# Fitting a nanobody to a Streptomyces IPT/TIG domain

A lone asparagine stands out in a patch of mostly small or hydrophobic residues on our target, an IPT/TIG domain-containing protein from Streptomyces. The binder is a 126-residue nanobody. Nothing here has been measured: the structures and the effects on binding are all computed predictions.

The target sequence: MPMSPNRGPTAGGTLVTITGAYLAGTREVLFGSRPATHITQVSPTQVTAVSPAGNGVAGVTLITAAGVSNAAPFY

The starting nanobody: QVQLVESGGGLVQAGGSLRLSCAASGLTLSDYNTAWFRRAPGKEREFVAAIGSIGGFTYYADSVKGRFTISRDHAKNTVSLQMNSLRPEDTAVYYCAARNTDYFLPTTLPEAYDYWGQGTRVTVSA

Modelled complex:
Amino acid sequence: MPMSPNRGPTAGGTLVTITGAYLAGTREVLFGSRPATHITQVSPTQVTAVSPAGNGVAGVTLITAAGVSNAAPFY
Amino acid sequence: QVQLVESGGGLVQAGGSLRLSCAASGLTLSDYNTAWFRRAPGKEREFVAAIGSIGGFTYYADSVKGRFTISRDHAKNTVSLQMNSLRPEDTAVYYCAARNTDYFLPTTLPEAYDYWGQGTRVTVSA
Repeated sequence: MPMSPNRGPTAGGTLVTITGAYLAGTREVLFGSRPATHITQVSPTQVTAVSPAGNGVAGVTLITAAGVSNAAPFY
Repeated sequence: QVQLVESGGGLVQAGGSLRLSCAASGLTLSDYNTAWFRRAPGKEREFVAAIGSIGGFTYYADSVKGRFTISRDHAKNTVSLQMNSLRPEDTAVYYCAARNTDYFLPTTLPEAYDYWGQGTRVTVSA
């Protein structure tokens, strides 16, 4: 699973661990169009971020120095 | 053995349309992130469009948004690129690429893709 957890409350505030490769220089983590907060570059393969408030299923993407990532669903 | 084969390239006048197809053997494209890249003469490969395996999320380079549409056909195990309103600057060899969806990876980074086709040439005349 590329993201843990992959769901959270509508009020936001869930710390999400994002796993991948080539993630260095991550500037933003977007839940749909809404930016996450507290983005931490743990390593080139792992980023953490805090989910924003929202509802429904959002596609999570990362804006990295190497480009925009694929999306994964957050419920 | 994994193989990706592009087709549908050719010569077309500016303003015209082409539909490219990427057929796969040895893997099921619905389980992979699939992308189109292109390389114009004397230039580096550039990202064109991608389609994700789960959820079907699509991604487009700014230069092609609104003109190109990527889609997947699960029954045929193909990914297609519908190219409308073609311009001379769209002239390039177009490559299909695929990669596993287990992790987050930049969609625009060619090094993130494991499998590549040989390319299909598209020429757009003025």

Numbering runs sequentially along each chain and follows no antibody scheme. Residues belong to the nanobody unless identified as the target's. Each variant is made from, and compared with, the current lead, the best design up to that point.

## 1. G55L and T108N

With G55L in CDR2 and T108N in CDR3, is binding tightened or loosened? Tightened, by the look of the prediction. The starting design cannot be placed reliably on the target, but this variant can. Leu55 rests against target Pro73, and Asn108 hydrogen-bonds to the backbone of target Ala66. The substitutions arrive together, so neither takes sole credit, and both carry forward.

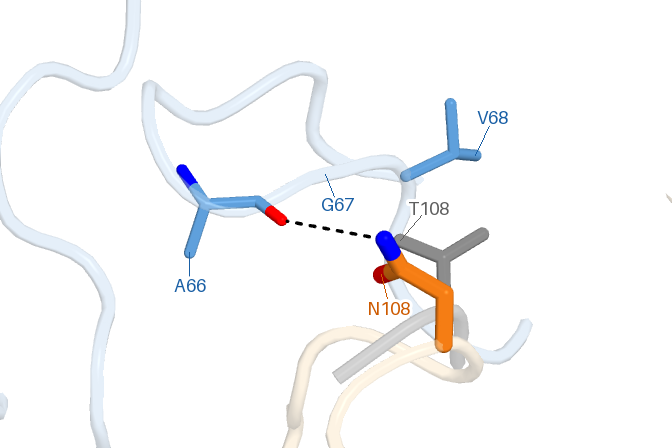
T108N, with the old side chain in gray, the new one in orange, and target Ala66, Gly67 and Val68 in blue. The close-ups each come from a single predicted structure, whose polar contacts are dashed; a bond that most other predictions lack is treated as absent in the text.

## 2. T107V

What is T107V, in CDR3, likely to do to binding? It is predicted to enhance it. Valine keeps the main-chain hydrogen bond with target Val68 and the contact with target Asn70, giving up the bond made by threonine's hydroxyl. Tyr59 also gains contact with target Ser69. Since valine and threonine are similar in shape, this spot may prefer a nonpolar group. Val107 stays.

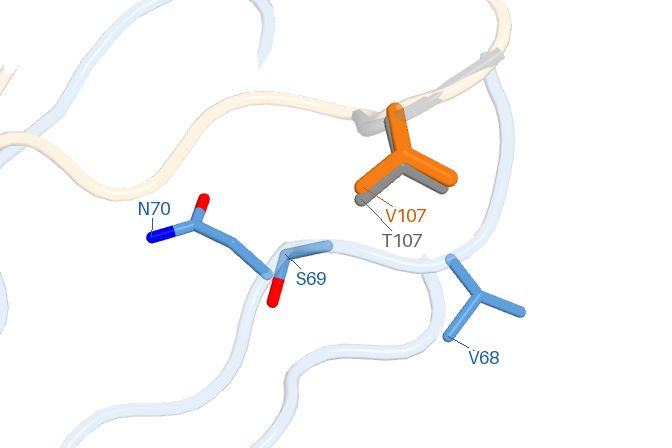
T107V beside target Val68, Ser69 and Asn70.

## 3. G52S

Hypothetically, would G52S in CDR2 make this nanobody worse at binding or better? Neither, as modelled. Glycine has no lasting contact, and serine only grazes target Ala71, apparently too lightly to matter. Tyr103 picks up target Thr19, but the current lead stands.

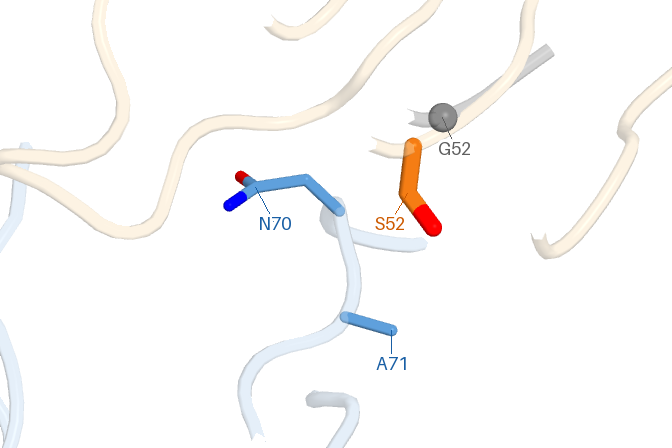
G52S near target Asn70 and Ala71.

## 4. Y59W

What is the expected outcome of Y59W in CDR2? Probably diminished binding. Tyr59 lies against target Val68 and Ser69 and hydrogen-bonds to the latter's backbone. Tryptophan instead meets target Asn70 and Ala71, without that bond. The larger ring seems a poor exchange for tyrosine's fit and hydroxyl, so Tyr59 remains.

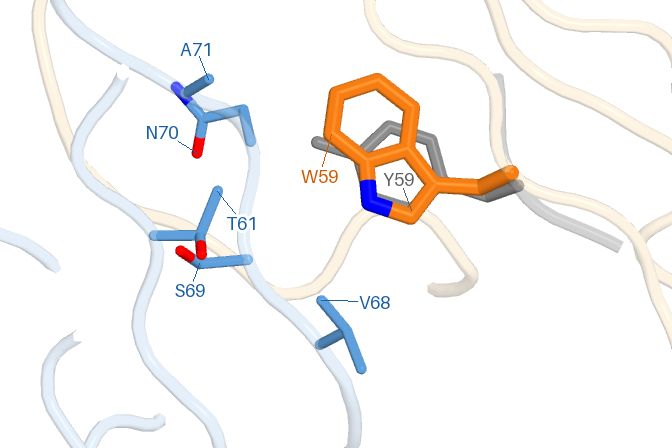
Y59W with target Val68, Ser69, Asn70 and Ala71.

## 5. L55G and N108T

Could you judge whether L55G and N108T, which restore the starting residues, make a better or a worse binder? A worse one, the prediction says. Glycine loses leucine's contacts with target Ala71 and Pro73, while threonine still bonds to the backbone of target Ala66. Lost packing or a more flexible CDR2 could contribute, though the substitutions are not separated here. Neither is kept.

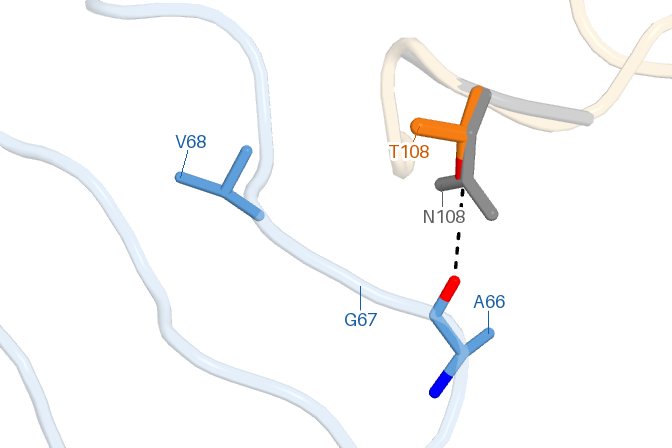
N108T beside target Ala66, Gly67 and Val68.

## 6. R99Q

With R99Q in CDR3, does binding tighten or loosen? Seemingly neither, as computed. Arginine and glutamine both just brush target Asn70, so the positive charge appears dispensable. Other contacts shift, with target Tyr22 losing Leu105 and gaining Ala112, for example, but with no clear net effect. Arg99 stays.

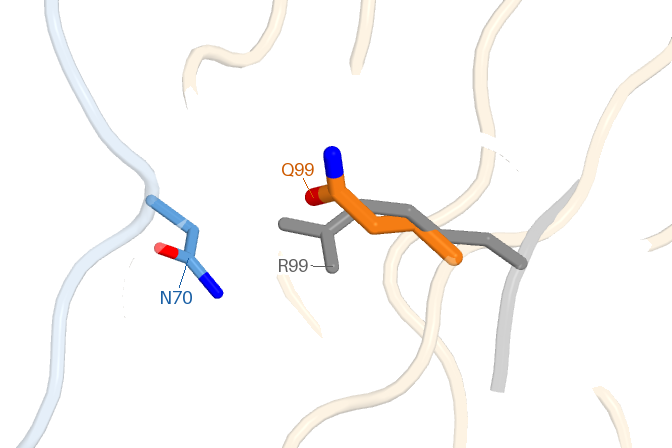
R99Q near target Asn70.

## 7. Y59S and P106F

What are Y59S in CDR2 and P106F in CDR3 likely to do to binding? They are predicted to diminish it greatly, leaving no reliable placement on the target. In the current lead, Tyr59 covers target Val68 and Ser69, while Pro106 nestles among target Tyr22, Ala66 and Gly67. Serine removes an aromatic surface, and phenylalanine replaces a compact, backbone-restraining ring with a bulky one. Either could be responsible, and both are dropped.

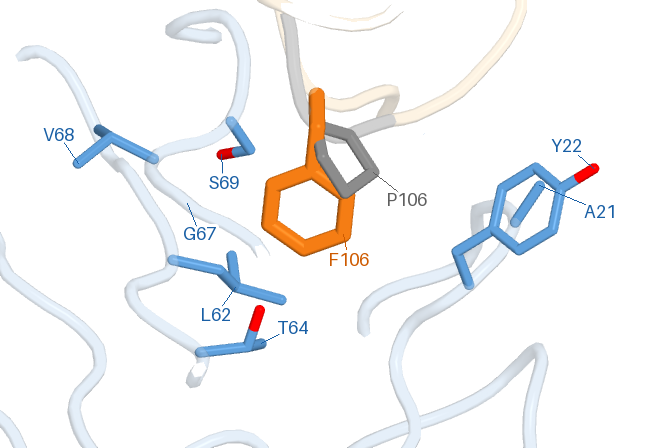
P106F among target Ala21, Tyr22, Leu62, Thr64 and Gly67.

## 8. F104W and N108Y

Would F104W and N108Y, both in CDR3, make binding worse or better? Far worse, in the model, which no longer settles on a convincing complex. Phe104 normally fills a largely hydrophobic pocket that includes target Ile18, Val60 and Leu62, while its main chain bonds to target Thr19 and Ala21. Tryptophan may overfill that space, although tyrosine could also disturb the contact with target Ala66. The current lead is unchanged.

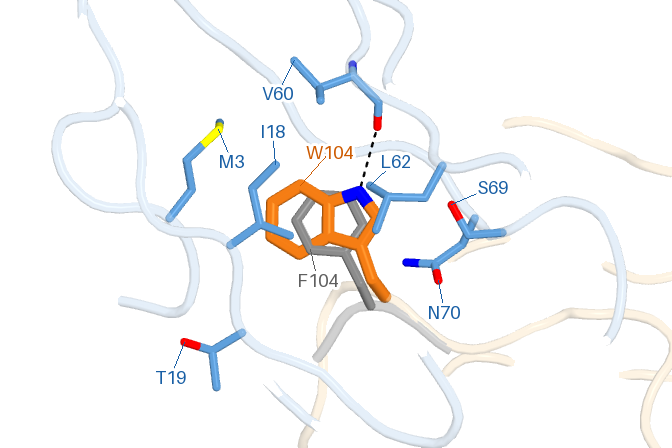
F104W among target Met3, Ile18, Val60, Leu62 and Asn70.

## 9. L105F and A112Q

What should we expect from L105F and A112Q in CDR3? Probably improved binding, according to the prediction. Leu105 touches target Ala21 and Tyr22, whereas phenylalanine leans on target Asn70 and preserves the backbone bonds to it. Gln112 reaches target Tyr22, which alanine does not, so the pair may cover the surface more fully. Tyr103 also gains target Thr19, and Phe104 gains target Ala71. Both substitutions join the current lead.

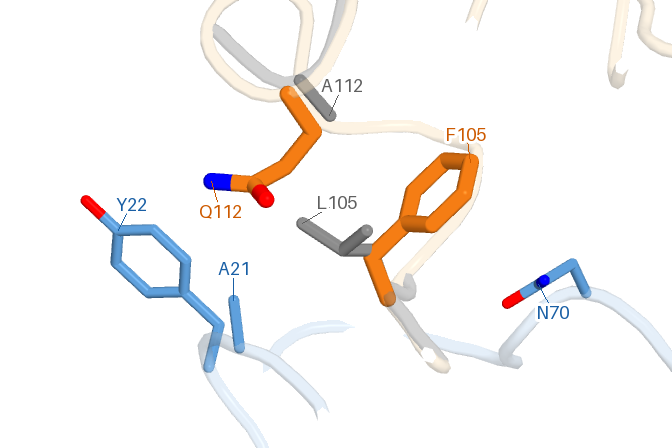
L105F and A112Q with target Ala21, Tyr22 and Asn70.

## 10. N33P and N108D

Can you tell whether N33P in CDR1 and N108D in CDR3 make a better or a worse binder? A far worse one, as predicted. Proline loses a faint contact with target Asn70, and aspartate no longer hydrogen-bonds to target Ala66. Tyr103 shifts from target Gly20 toward the target's N-terminus. Proline may distort CDR1, or a negative charge may sit badly near backbone carbonyls. Both are discarded.

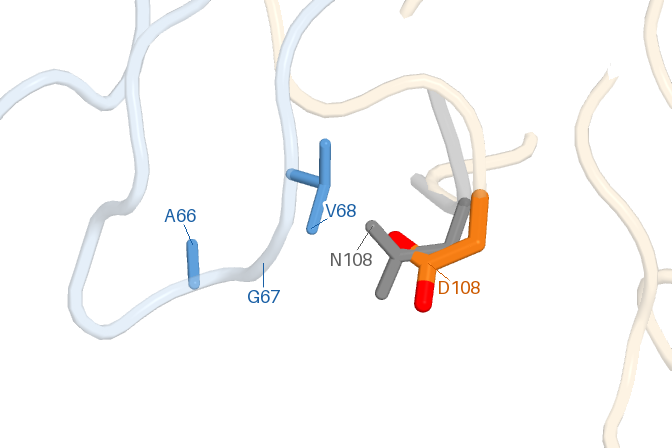
N108D beside target Ala66, Gly67 and Val68.

## 11. N100G and D102K

With N100G and D102K in CDR3, is binding tightened or loosened? Tightened, going by the model. Position 100 makes no persistent contact before or after. Asp102 skims target Pro2, and lysine only skims target Met1 and Pro2. The contacts do not explain the gain, but both substitutions carry forward.

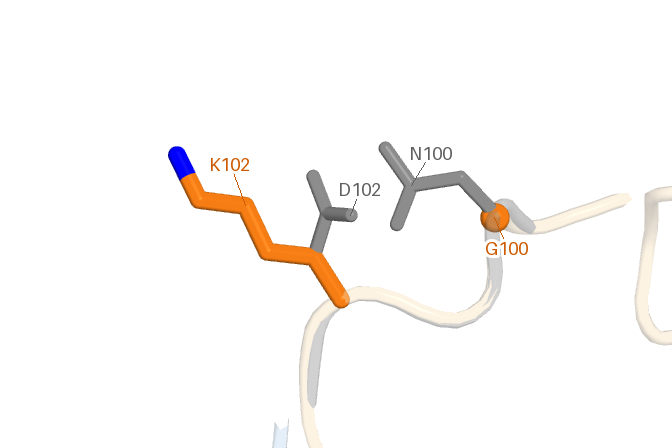
N100G and D102K, with no target residue close enough to be drawn.

## 12. F105L and N108T

What are F105L and N108T likely to do to binding? They are expected to diminish it sharply. Both CDR3 positions keep their hydrogen bonds, but leucine rests on target Ala21 instead of target Asn70. Asn33 also loses that asparagine, and Phe104 loses target Ser69 and Ala71. This suggests that the hydrogen bonds need supporting packing, though either substitution may contribute to the drop. Neither is adopted.

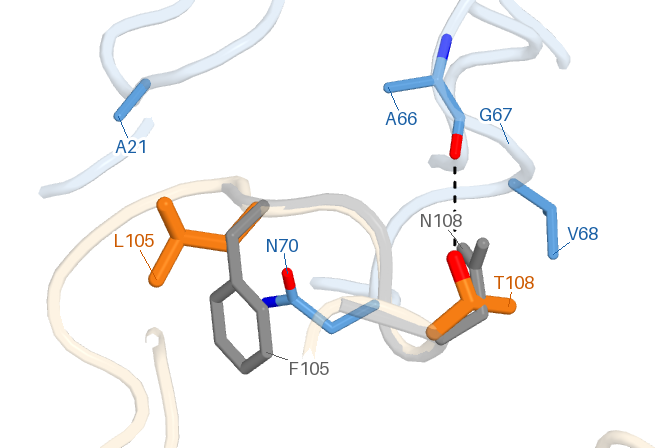
F105L and N108T with target Ala21, Ala66, Val68 and Asn70.

## 13. N108K

Hypothetically, would N108K alone make binding worse or better? Neither, the prediction suggests. Lysine gives up the bond to target Ala66 and finds no stable partner, and some packing elsewhere slips, including Pro106 against target Gly67. That hydrogen bond therefore looks optional, and its loss alone is unlikely to explain the Asp108 or Tyr108 variants. Asn108 is retained.

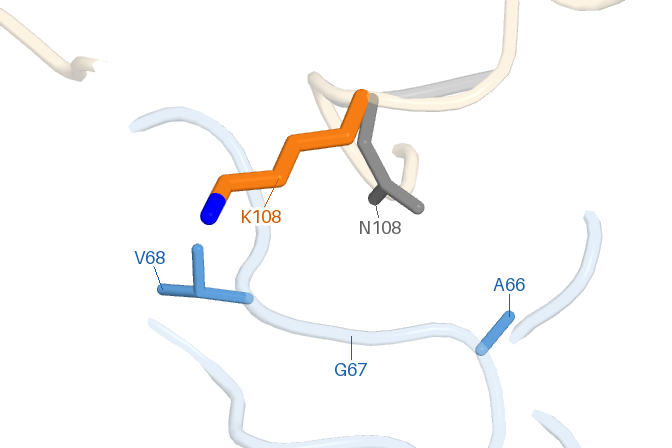
N108K beside target Ala66, Gly67 and Val68.

## 14. F105H and P106K

What is the expected outcome of F105H and P106K in CDR3? Probably much diminished binding, with no trustworthy bound arrangement. Phe105 in the current lead lies against target Asn70, and Pro106 against target Tyr22, Ala66 and Gly67. A more polar ring and a long, charged side chain may suit this snug surface poorly, and losing proline may slacken the loop. The pair is set aside.

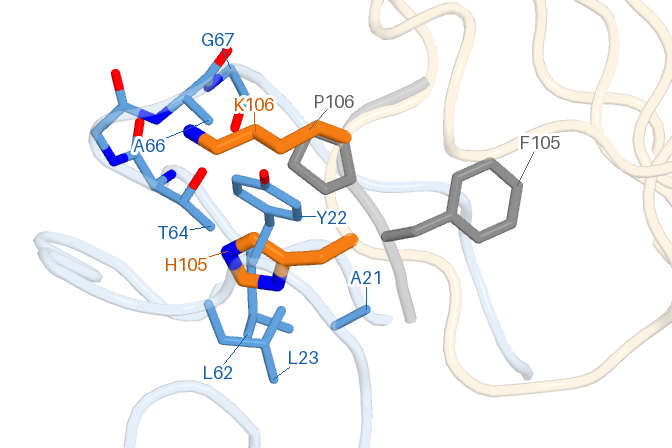
F105H and P106K laid onto the earlier design's pose, near target Ala21, Tyr22, Ala66 and Gly67.

## 15. Y103L and F105T

Could you assess whether Y103L and F105T in CDR3 make a better or a worse binder? A much worse one, as computed. Leu103 preserves tyrosine's contacts with target Thr19 and Gly20. Thr105 adds a hydrogen bond to target Ala21 but stops packing against target Asn70, as does Asn33, and Phe104 again loses target Ser69 and Ala71. The missing ring at 105 is a plausible cause, though not an isolated one. The current lead holds.

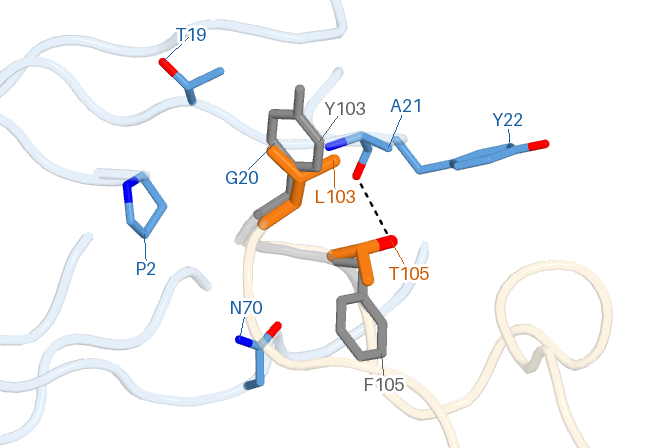
Y103L and F105T with target Thr19, Gly20, Ala21 and Asn70.

## 16. Y103I

With Y103I alone, does binding tighten or loosen? Seemingly neither, in the model. Isoleucine touches target Thr19 and Gly20 as tyrosine does and keeps the backbone bond to target Asn70, though Asn33 loses its contact there. Position 103 apparently needs no aromatic ring, which adds to the suspicion of F105T in the previous variant. Tyr103 stays.

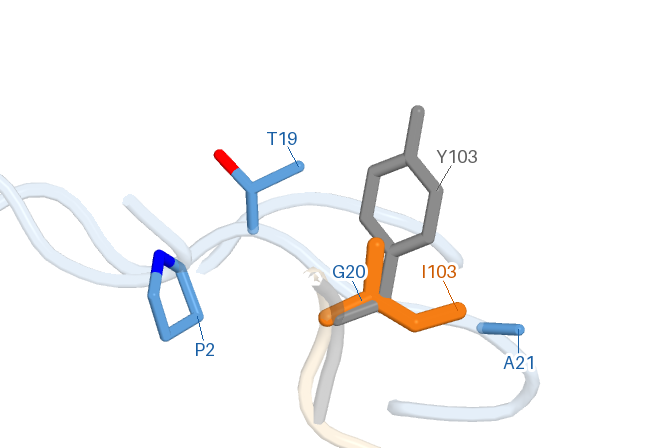
Y103I near target Pro2, Thr19, Gly20 and Ala21.

## 17. L55E and Y103F

What are L55E in CDR2 and Y103F in CDR3 likely to do to binding? Likely nothing, as predicted. Phenylalanine reproduces tyrosine's contacts without the hydroxyl. Glutamate lets go of target Pro73, but neighboring Ile54 gains target Ala71 and Ala72, perhaps compensating. Neither substitution is taken up.

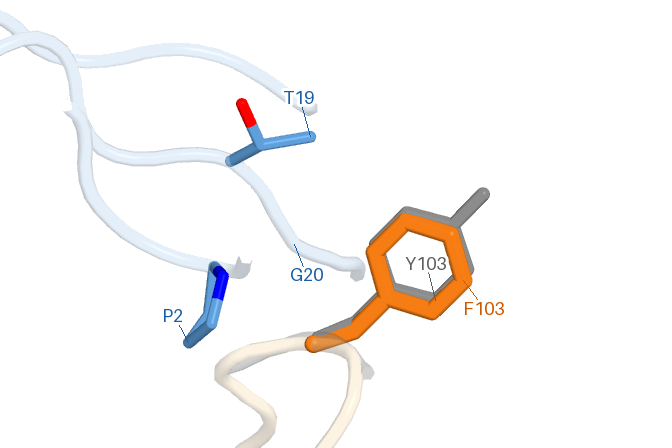
Y103F near target Pro2, Thr19 and Gly20.

## What this target wants

The best design overall is variant 11, carrying G55L, N100G, D102K, L105F, T107V, T108N and A112Q. It is predicted to bind far better than the start, with moderate confidence in the modelled interface.

Its sequence: QVQLVESGGGLVQAGGSLRLSCAASGLTLSDYNTAWFRRAPGKEREFVAAIGSILGFTYYADSVKGRFTISRDHAKNTVSLQMNSLRPEDTAVYYCAARGTKYFFPVNLPEQYDYWGQGTRVTVSA

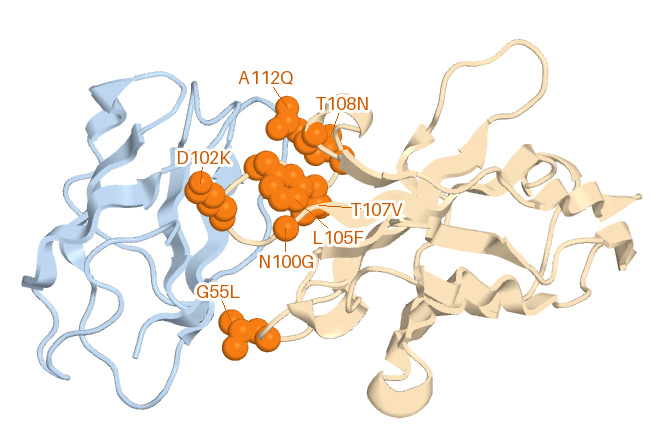
The whole final complex, with the target in pale blue, the nanobody in pale orange, and side chains that differ from the start as orange spheres.

The predictions favor a CDR3 whose main chain, between positions 103 and 107, hydrogen-bonds to target Thr19, Ala21, Val68 and Asn70, supported by closely fitting hydrophobic side chains. Phe104 occupies the pocket by target Ile18, Val60 and Leu62. Phe105 and the small, nonpolar Val107 lie against target Asn70, while compact Pro106 joins Leu109 and Gln112 around target Tyr22.

In CDR2, they favor tyrosine over tryptophan at 59, where it both packs and bonds to the target's backbone. Ile54 and Leu55 supply hydrophobic surface at target Pro73, and Phe57 does so around target Thr61 and Ala71. Gly100 and Lys102 in CDR3 are favored as a pair, for reasons the contacts do not reveal.

There is latitude at 103, where another sizable hydrophobic residue serves, and Ser52, Gln99 and Lys108 are each tolerated, as is Glu55 alongside Phe103. The predictions argue against smaller or more polar residues at 105, bulk or charge at 106, tryptophan at 104, serine at 59, glycine at 55, proline at 33, and aspartate, tyrosine or threonine at 108. Each of those warnings comes from a paired substitution, so the individual culprit remains uncertain.